The binder covers a largely hydrophobic patch of strands and loops, edged with charged side chains, on the autoproteolytic subunit of translesion error-prone DNA polymerase V from Cytophagales. Nothing here has been assayed: the structures and every effect on binding are a model's predictions.

Target sequence: MSKVVLLPVARKPLWLLFFETLVPAGFPSPAEDHRGIKLDLNRLLLPHPDSTYLVRVMGDSMTGGDSGIRDGALLAVDCSLKPQSDDVVIAVLEGEFTVKRLIQRGPSAWFLVPDNPCYPETSITQPDLFDVWGVVTHVVTETRRGRLSSHVRVS

Starting design, a 69-residue minibinder: GPEKVLYERKNARIIHDGENLIAIVKYKGETHTYRAKIKKPTKKQLYTLLLAIREEYGEKAVPKVDVNL

Computed backbone of the complex, before any changes:
């Protein structure tokens, strides 16, 4: 019998330079010898690394909203957060994971809303009729394809 | 305590025996078994485990993620 840890292994720190001012497009290289500071990227983006997971978006149901989520985006999902109205969540519906905006429109009137208006909403009139796996806290969009193909996918 | 089947499909099964969460995966003619001491598993833990199994063994191992908790 093997023992298995069900929770993800904590990530090693990744230190990167952070510049406090905007770097204009086309700037040849960052100046590294003044006021730049080092940040642990894992702590900046993943304050709860033991409860945060990476998933890849498949499809365009969240395209067009203010989240910046497009087909192929990588999402950081924090499973320790209590979902609130207006959060983007990973929910479980009909045995599948889906990415939607969670909207409360009344004391017992919850909706899973795609940011793309071409897709239908799902009415969840009782909160116990759906499951939220986690809250999306960050979106990463690749400018070059295929670098993150090994991550779990959601629609 | 009595075993409870929390998830069952052709190639993956998750049970709880009162003290342990046990995942059993059939892959390429072999059986892979995983065990963790968890007295009160949550749905979030089960979804996380199912995602991990799907990533490691493919979608045929976990075609749906409905759980019986």
């Amino acid at each position: 019998m093997s023992k298995v840890v069900l929770l993800p292994v904590a990530r090693k720190p990744l230190w990167l330079l952070f510049f406090e001012t905007l770097v204009p497009a086309g700037f040849p290289s960052p100046a590294e010898d003044h006021r730049g500071i080092k940040l642990d990227l894992n702590r900046l983006l993943l304050p709860h690394p033991d409860s945060t997971y990476l998933v890849r978006v498949m499809g365009d149901s969240m395209t067009g909203g203010d989240s910046g989520i497009r087909d192929g985006a990588l999402l950081a999902v924090d499973c320790s957060l209590k979902p609130q109205s207006d959060d983007v969540v990973i929910a479980v519906l009909e045995g599948e994971f889906t990415v939607k905006r969670l909207i409360q429109r009344g004391p017992s009137a919850w909706f899973l809303v795609p940011d793309n208006p071409c897709y239908p909403e799902t009415s969840i009139t009782q909160p116990d009729l759906f499951d939220v796996w986690g809250v999306v806290t960050h979106v990463v969009t690749e400018t070059r394809r295929g670098r993150l193909s090994s991550h779990v996918r959601v629609s | 305590g009595p075993e409870k089947v929390l998830y069952e499909r052709k190639n993956a099964r998750i049970i709880h025996d009162g003290e342990n969460l046990i995942a059993i995966v059939k892959y390429k003619g072999e059986t892979h078994t995983y065990r963790a001491k968890i007295k009160k598993p949550t749905k979030k833990q089960l979804y996380t485990l199912l995602l991990a199994i799907r990533e490691e063994y493919g979608e045929k191992a976990v075609p749906k993620v409905d759980v019986n908790l």

The binder's helix sets Tyr47, Thr48 and Leu51 against a target surface that includes Tyr53, Val92, Phe97 and Trp133. Binder Lys43 and Arg54 form salt bridges with target Asp131 and Glu96, respectively, and a binder loop carrying Val65 runs along target Gly95.

The first candidate is Leu21Val+Arg35Leu+Tyr47Lys. Binder Leu21 has no steady contact, Arg35 grazes target Val4, and Tyr47 lies against target Val92, Phe97, Asp131 and Trp133, hydrogen bonding to the aspartate. Here the changes sharply lower predicted binding, and no reliable pose emerges. A charge replacing a ring in hydrophobic surroundings is a likely cause, though the two strand changes may contribute.

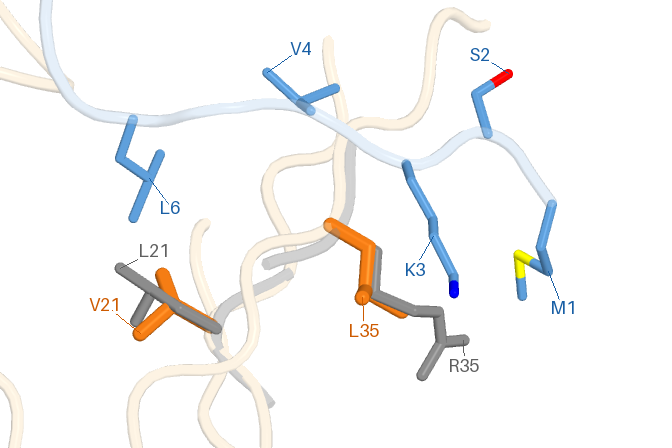
Arg35Leu and Leu21Val are laid onto the earlier pose, with old side chains gray, new ones orange and target residues, including Val4 and Leu6, blue. Throughout, dashed lines are the polar contacts of just the one model drawn; only those that persist from model to model count as bonds in the text.

Arg35Ile+Leu49Tyr, also built from the start, replaces the arginine grazing target Val4 and a helix leucine with no steady contact. It is predicted to be neither stronger nor weaker. The pose shifts, but Ile35 still only grazes that valine and Tyr49 finds no partner, which suggests both are peripheral.

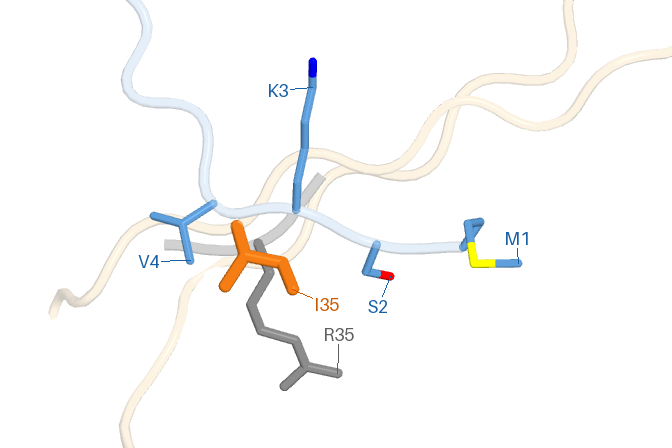
Arg35Ile is shown near target Met1, Ser2, Lys3 and Val4.

Next, Arg54Met+Glu55Gln changes the binder's salt bridge partner for target Glu96 and a glutamate resting on target His151. The computed outcome is essentially no change. Met54 lies against target Phe97, while Gln55 brushes target His151 and Val152. New hydrophobic contact may offset what is lost, and the starting design stays.

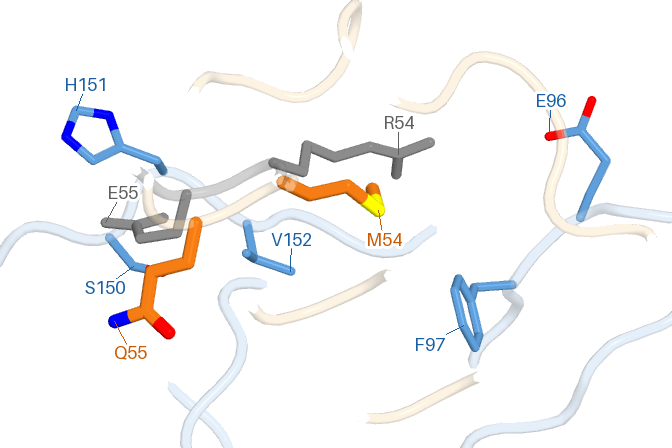
Arg54Met and Glu55Gln appear with target Glu96, Phe97, His151 and Val152.

Tyr47Ile+Glu55Met+Val65Ile alters the tyrosine bonded to target Asp131, the glutamate on target His151, and a valine that touches target Val92, Gly95 and Phe97 and shares a backbone hydrogen bond with the glycine. The predicted outlook is strongly negative. The binder cannot be placed with confidence, so loss of the tyrosine is only a suspect.

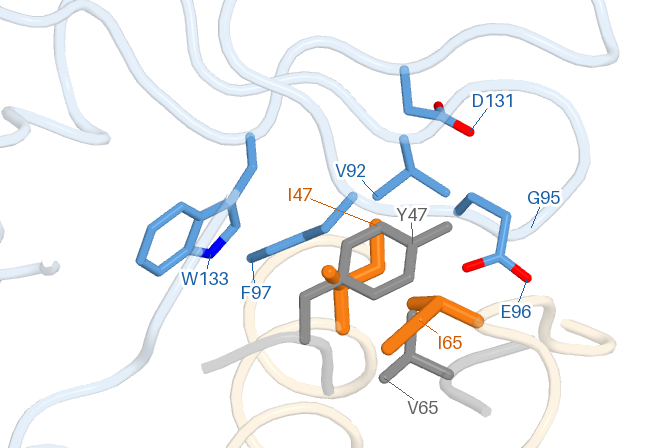
Tyr47Ile and Val65Ile are drawn with target Val92, Gly95, Phe97, Asp131 and Trp133.

Leu51Phe+Val65Leu enlarges the binder leucine touching target Phe97, Trp133 and Val152, along with the valine beside target Gly95. Here the pair raises predicted binding and becomes the best design so far. Phe51 keeps the leucine's partners and adds target Tyr53 and Val55, while Leu65 keeps the backbone bond and adds target Glu96. In the shifted pose, binder Lys44 reaches target Trp133 and Arg54 reaches target Val152, though Tyr47 leaves target Phe97. The larger side chains probably fill the surface better, but their contributions cannot be separated.

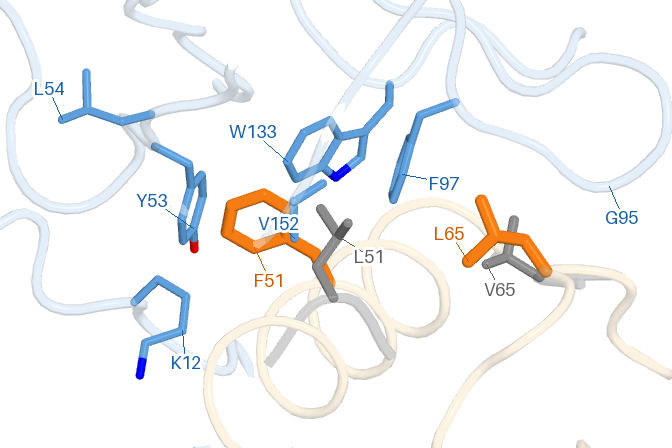
Leu51Phe and Val65Leu are shown with target Tyr53, Gly95, Phe97, Trp133 and Val152.

The Phe51Arg+Ala52Leu variant is built from that design, replacing the ring among the target's aromatics and an alanine with no steady contact. It is predicted to be much the weaker binder, with no dependable pose. Burying arginine's charge in a hydrophobic site is probably costly, and the bulkier leucine may also interfere.

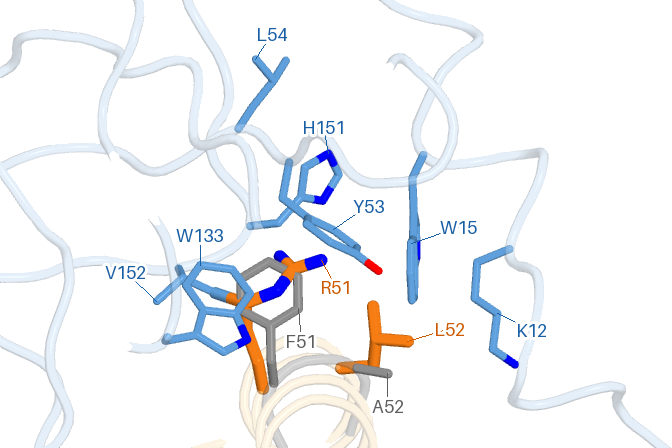
Phe51Arg and Ala52Leu appear near target Tyr53, Trp133, His151 and Val152.

Pro2Glu+Leu49Ala+Arg54Met changes two binder residues without steady contacts and the arginine that meets target Glu96 and Val152. The computed outcome is an improvement, and all three carry forward. Met54 gives up the salt bridge and rests on target Phe97 and Val152, Ala49 grazes target Leu6, and Glu2 stays clear. As the pose shifts, binder Tyr47 regains target Phe97, Lys64 stops leaning on target Glu96, and Glu59 forms a salt bridge with target Arg153 and a hydrogen bond to its backbone. Arg54Met was part of a neutral pair earlier, so any benefit from it may depend on its companions.

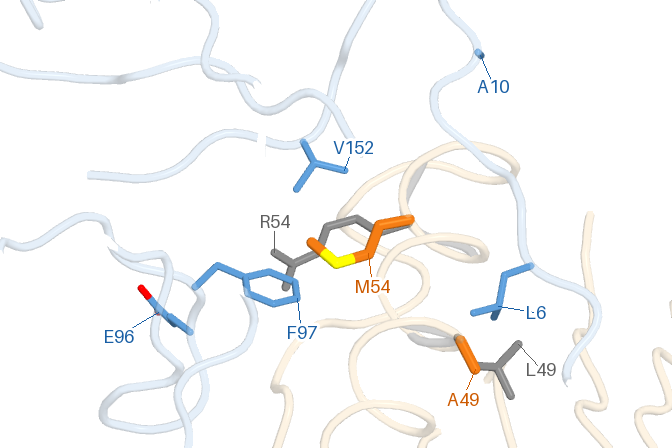
Arg54Met and Leu49Ala are drawn with target Leu6, Glu96, Phe97 and Val152.

Phe51Leu+Leu65Pro replaces the ring that reaches target Tyr53 and Val55 and the leucine bonded to target Gly95. The modelled outlook is strongly negative, and the pose is uncertain. Leucine served at binder position 51 in the start, which casts suspicion on proline: it restricts the backbone and has no amide hydrogen to donate.

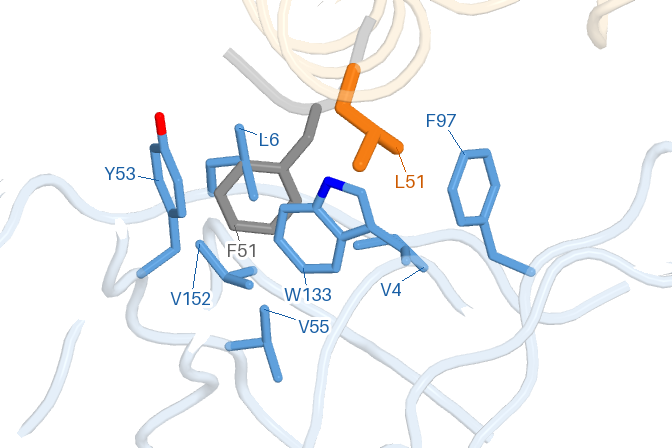
Phe51Leu is shown among target Tyr53, Val55, Phe97, Trp133 and Val152.

Lys44Met+Phe51Ile changes the same ring and a lysine that touches target Cys79 and Trp133, hydrogen bonding to the cysteine's backbone. Here the changes greatly lower predicted binding. No trustworthy pose is available, but methionine cannot donate that bond and isoleucine may fill the aromatic site poorly.

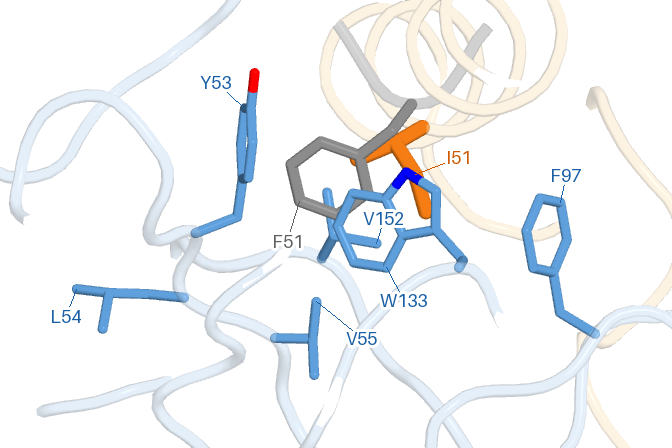
Phe51Ile appears with target Tyr53, Val55, Phe97 and Trp133.

Arg35Lys+Lys60Glu, built from the best design so far, swaps an arginine now grazing target Val5 and a loop lysine with no steady contact. It is predicted to be the stronger binder, and both changes are kept. Neither new residue holds a target contact, but the pose shifts and binder Glu55 gains a hydrogen bond to the backbone of target Val152. The effect appears indirect, and the contacts do not show how it arises.

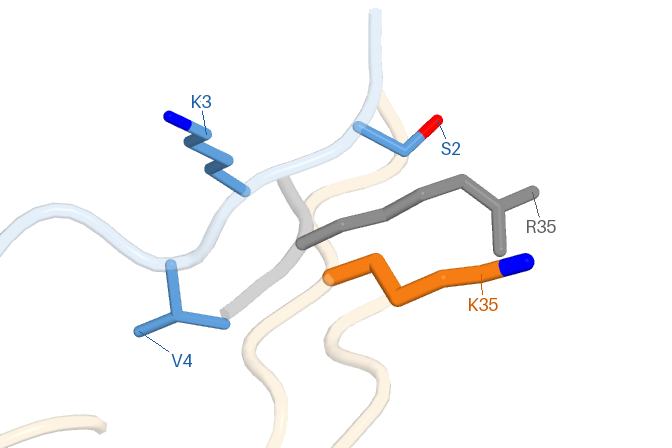
Arg35Lys is drawn near target Ser2, Lys3 and Val4.

Lys44Val+Phe51Ile revisits the lysine bonded to target Cys79 and the ring among the target's aromatics. The computed outcome is a large decline. Val44 only brushes target Cys79, Val132 and Trp133. Ile51 keeps target Phe97, Trp133 and Val152 but misses target Tyr53 and Val55, and binder Lys64 loses a hydrogen bond to the backbone of target Glu94. Both replacements seem too short to reach their predecessors' partners fully.

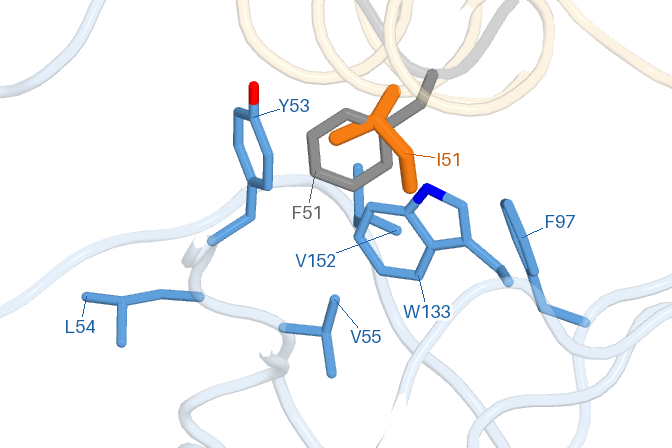
Phe51Ile is shown beside target Tyr53, Val55, Phe97, Trp133 and Val152.

Lys35Arg+Ala52Gln+Glu55Met alters two binder residues without steady contacts and the glutamate bonded to target Val152. The predicted outlook is neutral, and none is kept. Arg35 stays clear, Gln52 grazes target Tyr53, and Met55 rests on target Val152 without the hydrogen bond. That bond may be dispensable, or the other changes may make up for it.

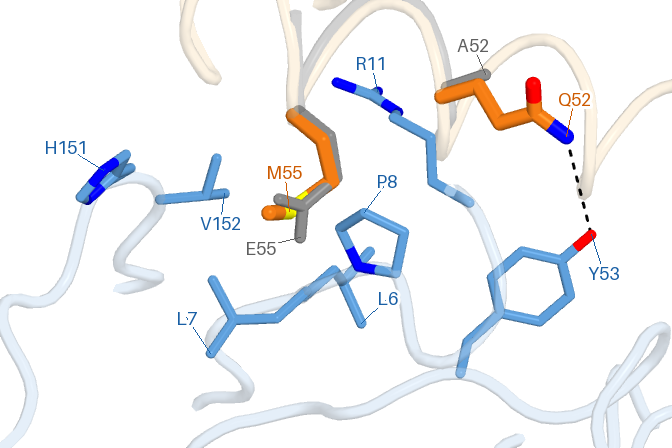
Glu55Met and Ala52Gln appear with target Tyr53, His151 and Val152.

Glu19Asp+Glu59Lys+Leu65Val changes a glutamate with no steady contact, another paired with target Arg153, and the leucine spanning target Val92, Gly95, Glu96 and Phe97. Here the set lowers predicted binding. Asp19 stays clear, Lys59 pairs with target Glu96 in place of the arginine, and Val65 keeps the backbone bond but misses target Val92. Charge reversal and shorter reach are both plausible causes.

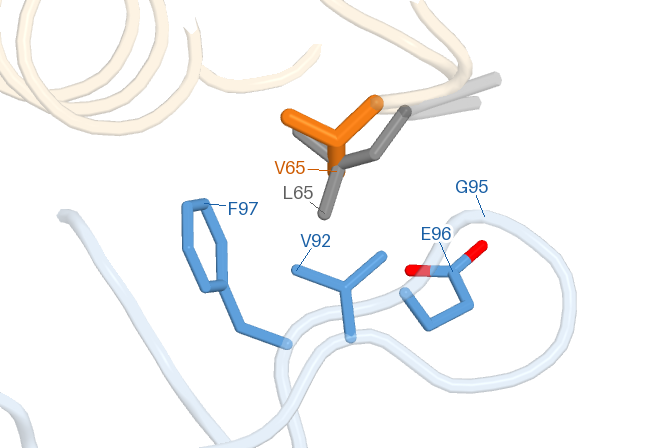
Leu65Val is drawn with target Val92, Gly95, Glu96 and Phe97.

The Lys35Leu+Phe51Asn variant replaces a lysine with no steady contact and the ring touching target Tyr53, Phe97 and Trp133. It is expected to be a far weaker binder, and its placement is unresolved. Small, polar asparagine probably leaves the site underfilled and its own amide unsatisfied.

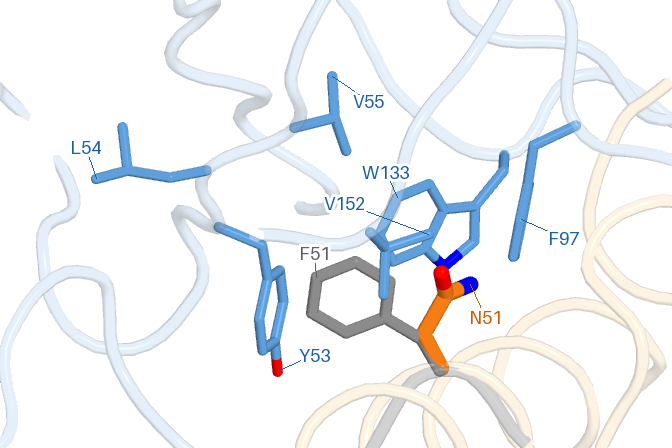
Phe51Asn is laid onto the earlier pose beside target Tyr53, Val55, Phe97 and Trp133.

Tyr34Arg+Leu65Gly changes a strand tyrosine with no steady contact and the leucine lying along target Val92, Gly95, Glu96 and Phe97. The modelled outcome is a steep decline. Gly65 merely brushes target Gly95, without the backbone bond, and Arg34 meets target Trp15 and Phe19 in a shifted pose. Binder Tyr47 loses target Trp133, Glu59 its salt bridge to target Arg153, and Lys64 its bond to target Glu94. Glycine may loosen the loop, while the arginine may help displace the binder.

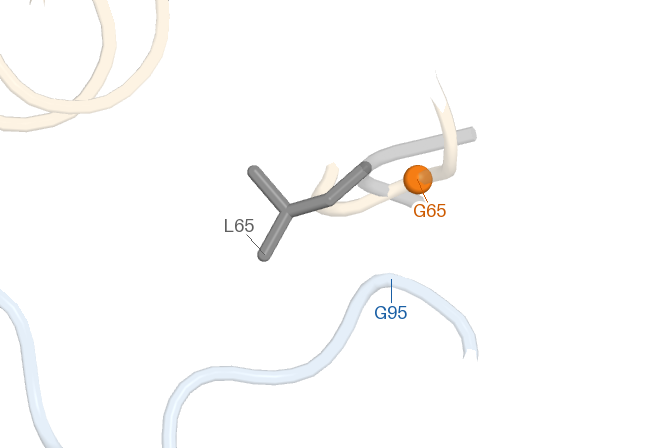
Leu65Gly is shown near target Gly95, with the old binder laid onto the new pose.

Tyr47Ile+Leu65Ile replaces the tyrosine bonded to target Asp131 and the leucine bonded to target Gly95. The predicted outlook is strongly negative. Both isoleucines touch the same residues as before and the loop's backbone bond survives, but the tyrosine's hydrogen bond is gone. Binder Glu55 also loses its bond to target Val152, and Lys64 a salt bridge to target Glu96. The missing hydroxyl and the fit of branched side chains may matter even when the neighbours stay the same.

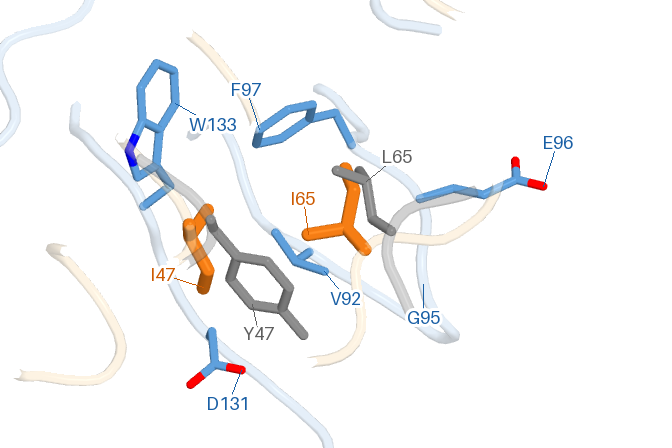
Tyr47Ile and Leu65Ile appear with target Val92, Gly95, Phe97, Asp131 and Trp133.

Ala36Gly+Phe51Lys changes an alanine grazing target Val4 and the ring in the target's aromatic site. Here the pair sharply lowers predicted binding and leaves no reliable pose. A buried charge is again a likely cause, though glycine could also weaken the binder's strand.

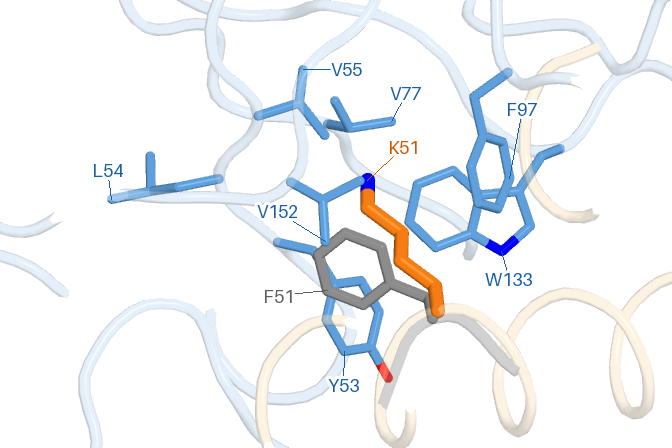
Phe51Lys is laid onto the earlier pose among target Tyr53, Val55, Phe97, Trp133 and Val152.

The best design overall carries Pro2Glu+Arg35Lys+Leu49Ala+Leu51Phe+Arg54Met+Lys60Glu+Val65Leu. It is predicted to bind far better than the start, with a confidently modelled interface.

Final sequence: GEEKVLYERKNARIIHDGENLIAIVKYKGETHTYKAKIKKPTKKQLYTALFAIMEEYGEEAVPKLDVNL

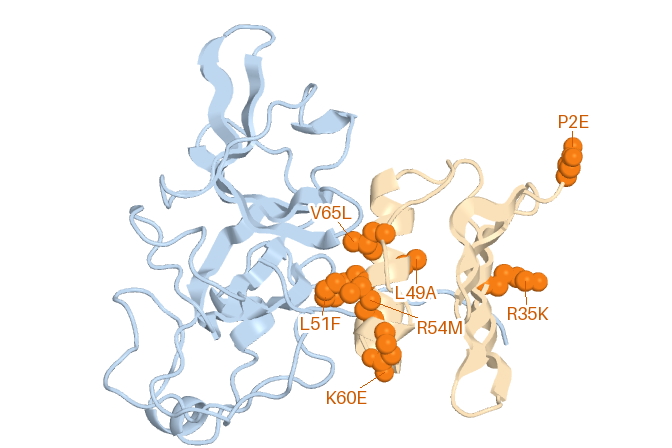
The whole final complex shows the target in pale blue, the binder in pale orange and side chains that differ from the start as orange spheres.

The predictions favor a binder with two aromatic residues on its helix: Phe51 spanning target Tyr53, Val55, Phe97, Trp133 and Val152, and Tyr47 covering target Val92, Phe97 and Trp133 while hydrogen bonding to target Asp131. In the loop they favor Leu65, which combines hydrophobic reach with a backbone bond to target Gly95. Binder Met54 extends the nonpolar surface. Around the rim, the favored design pairs Lys43 with target Asp131, Lys44 with the backbone of target Cys79, Glu59 with target Arg153, and Lys64 with target Glu94 and Glu96.

Binder positions 35, 49 and 55 appear more tolerant. The predictions argue against charged, polar or smaller residues at binder position 51, lysine or isoleucine at 47, glycine or proline at 65, hydrophobic replacements at 44, and charge reversal at 59. Every candidate combines changes, so each of these preferences remains an inference, best supported at position 51.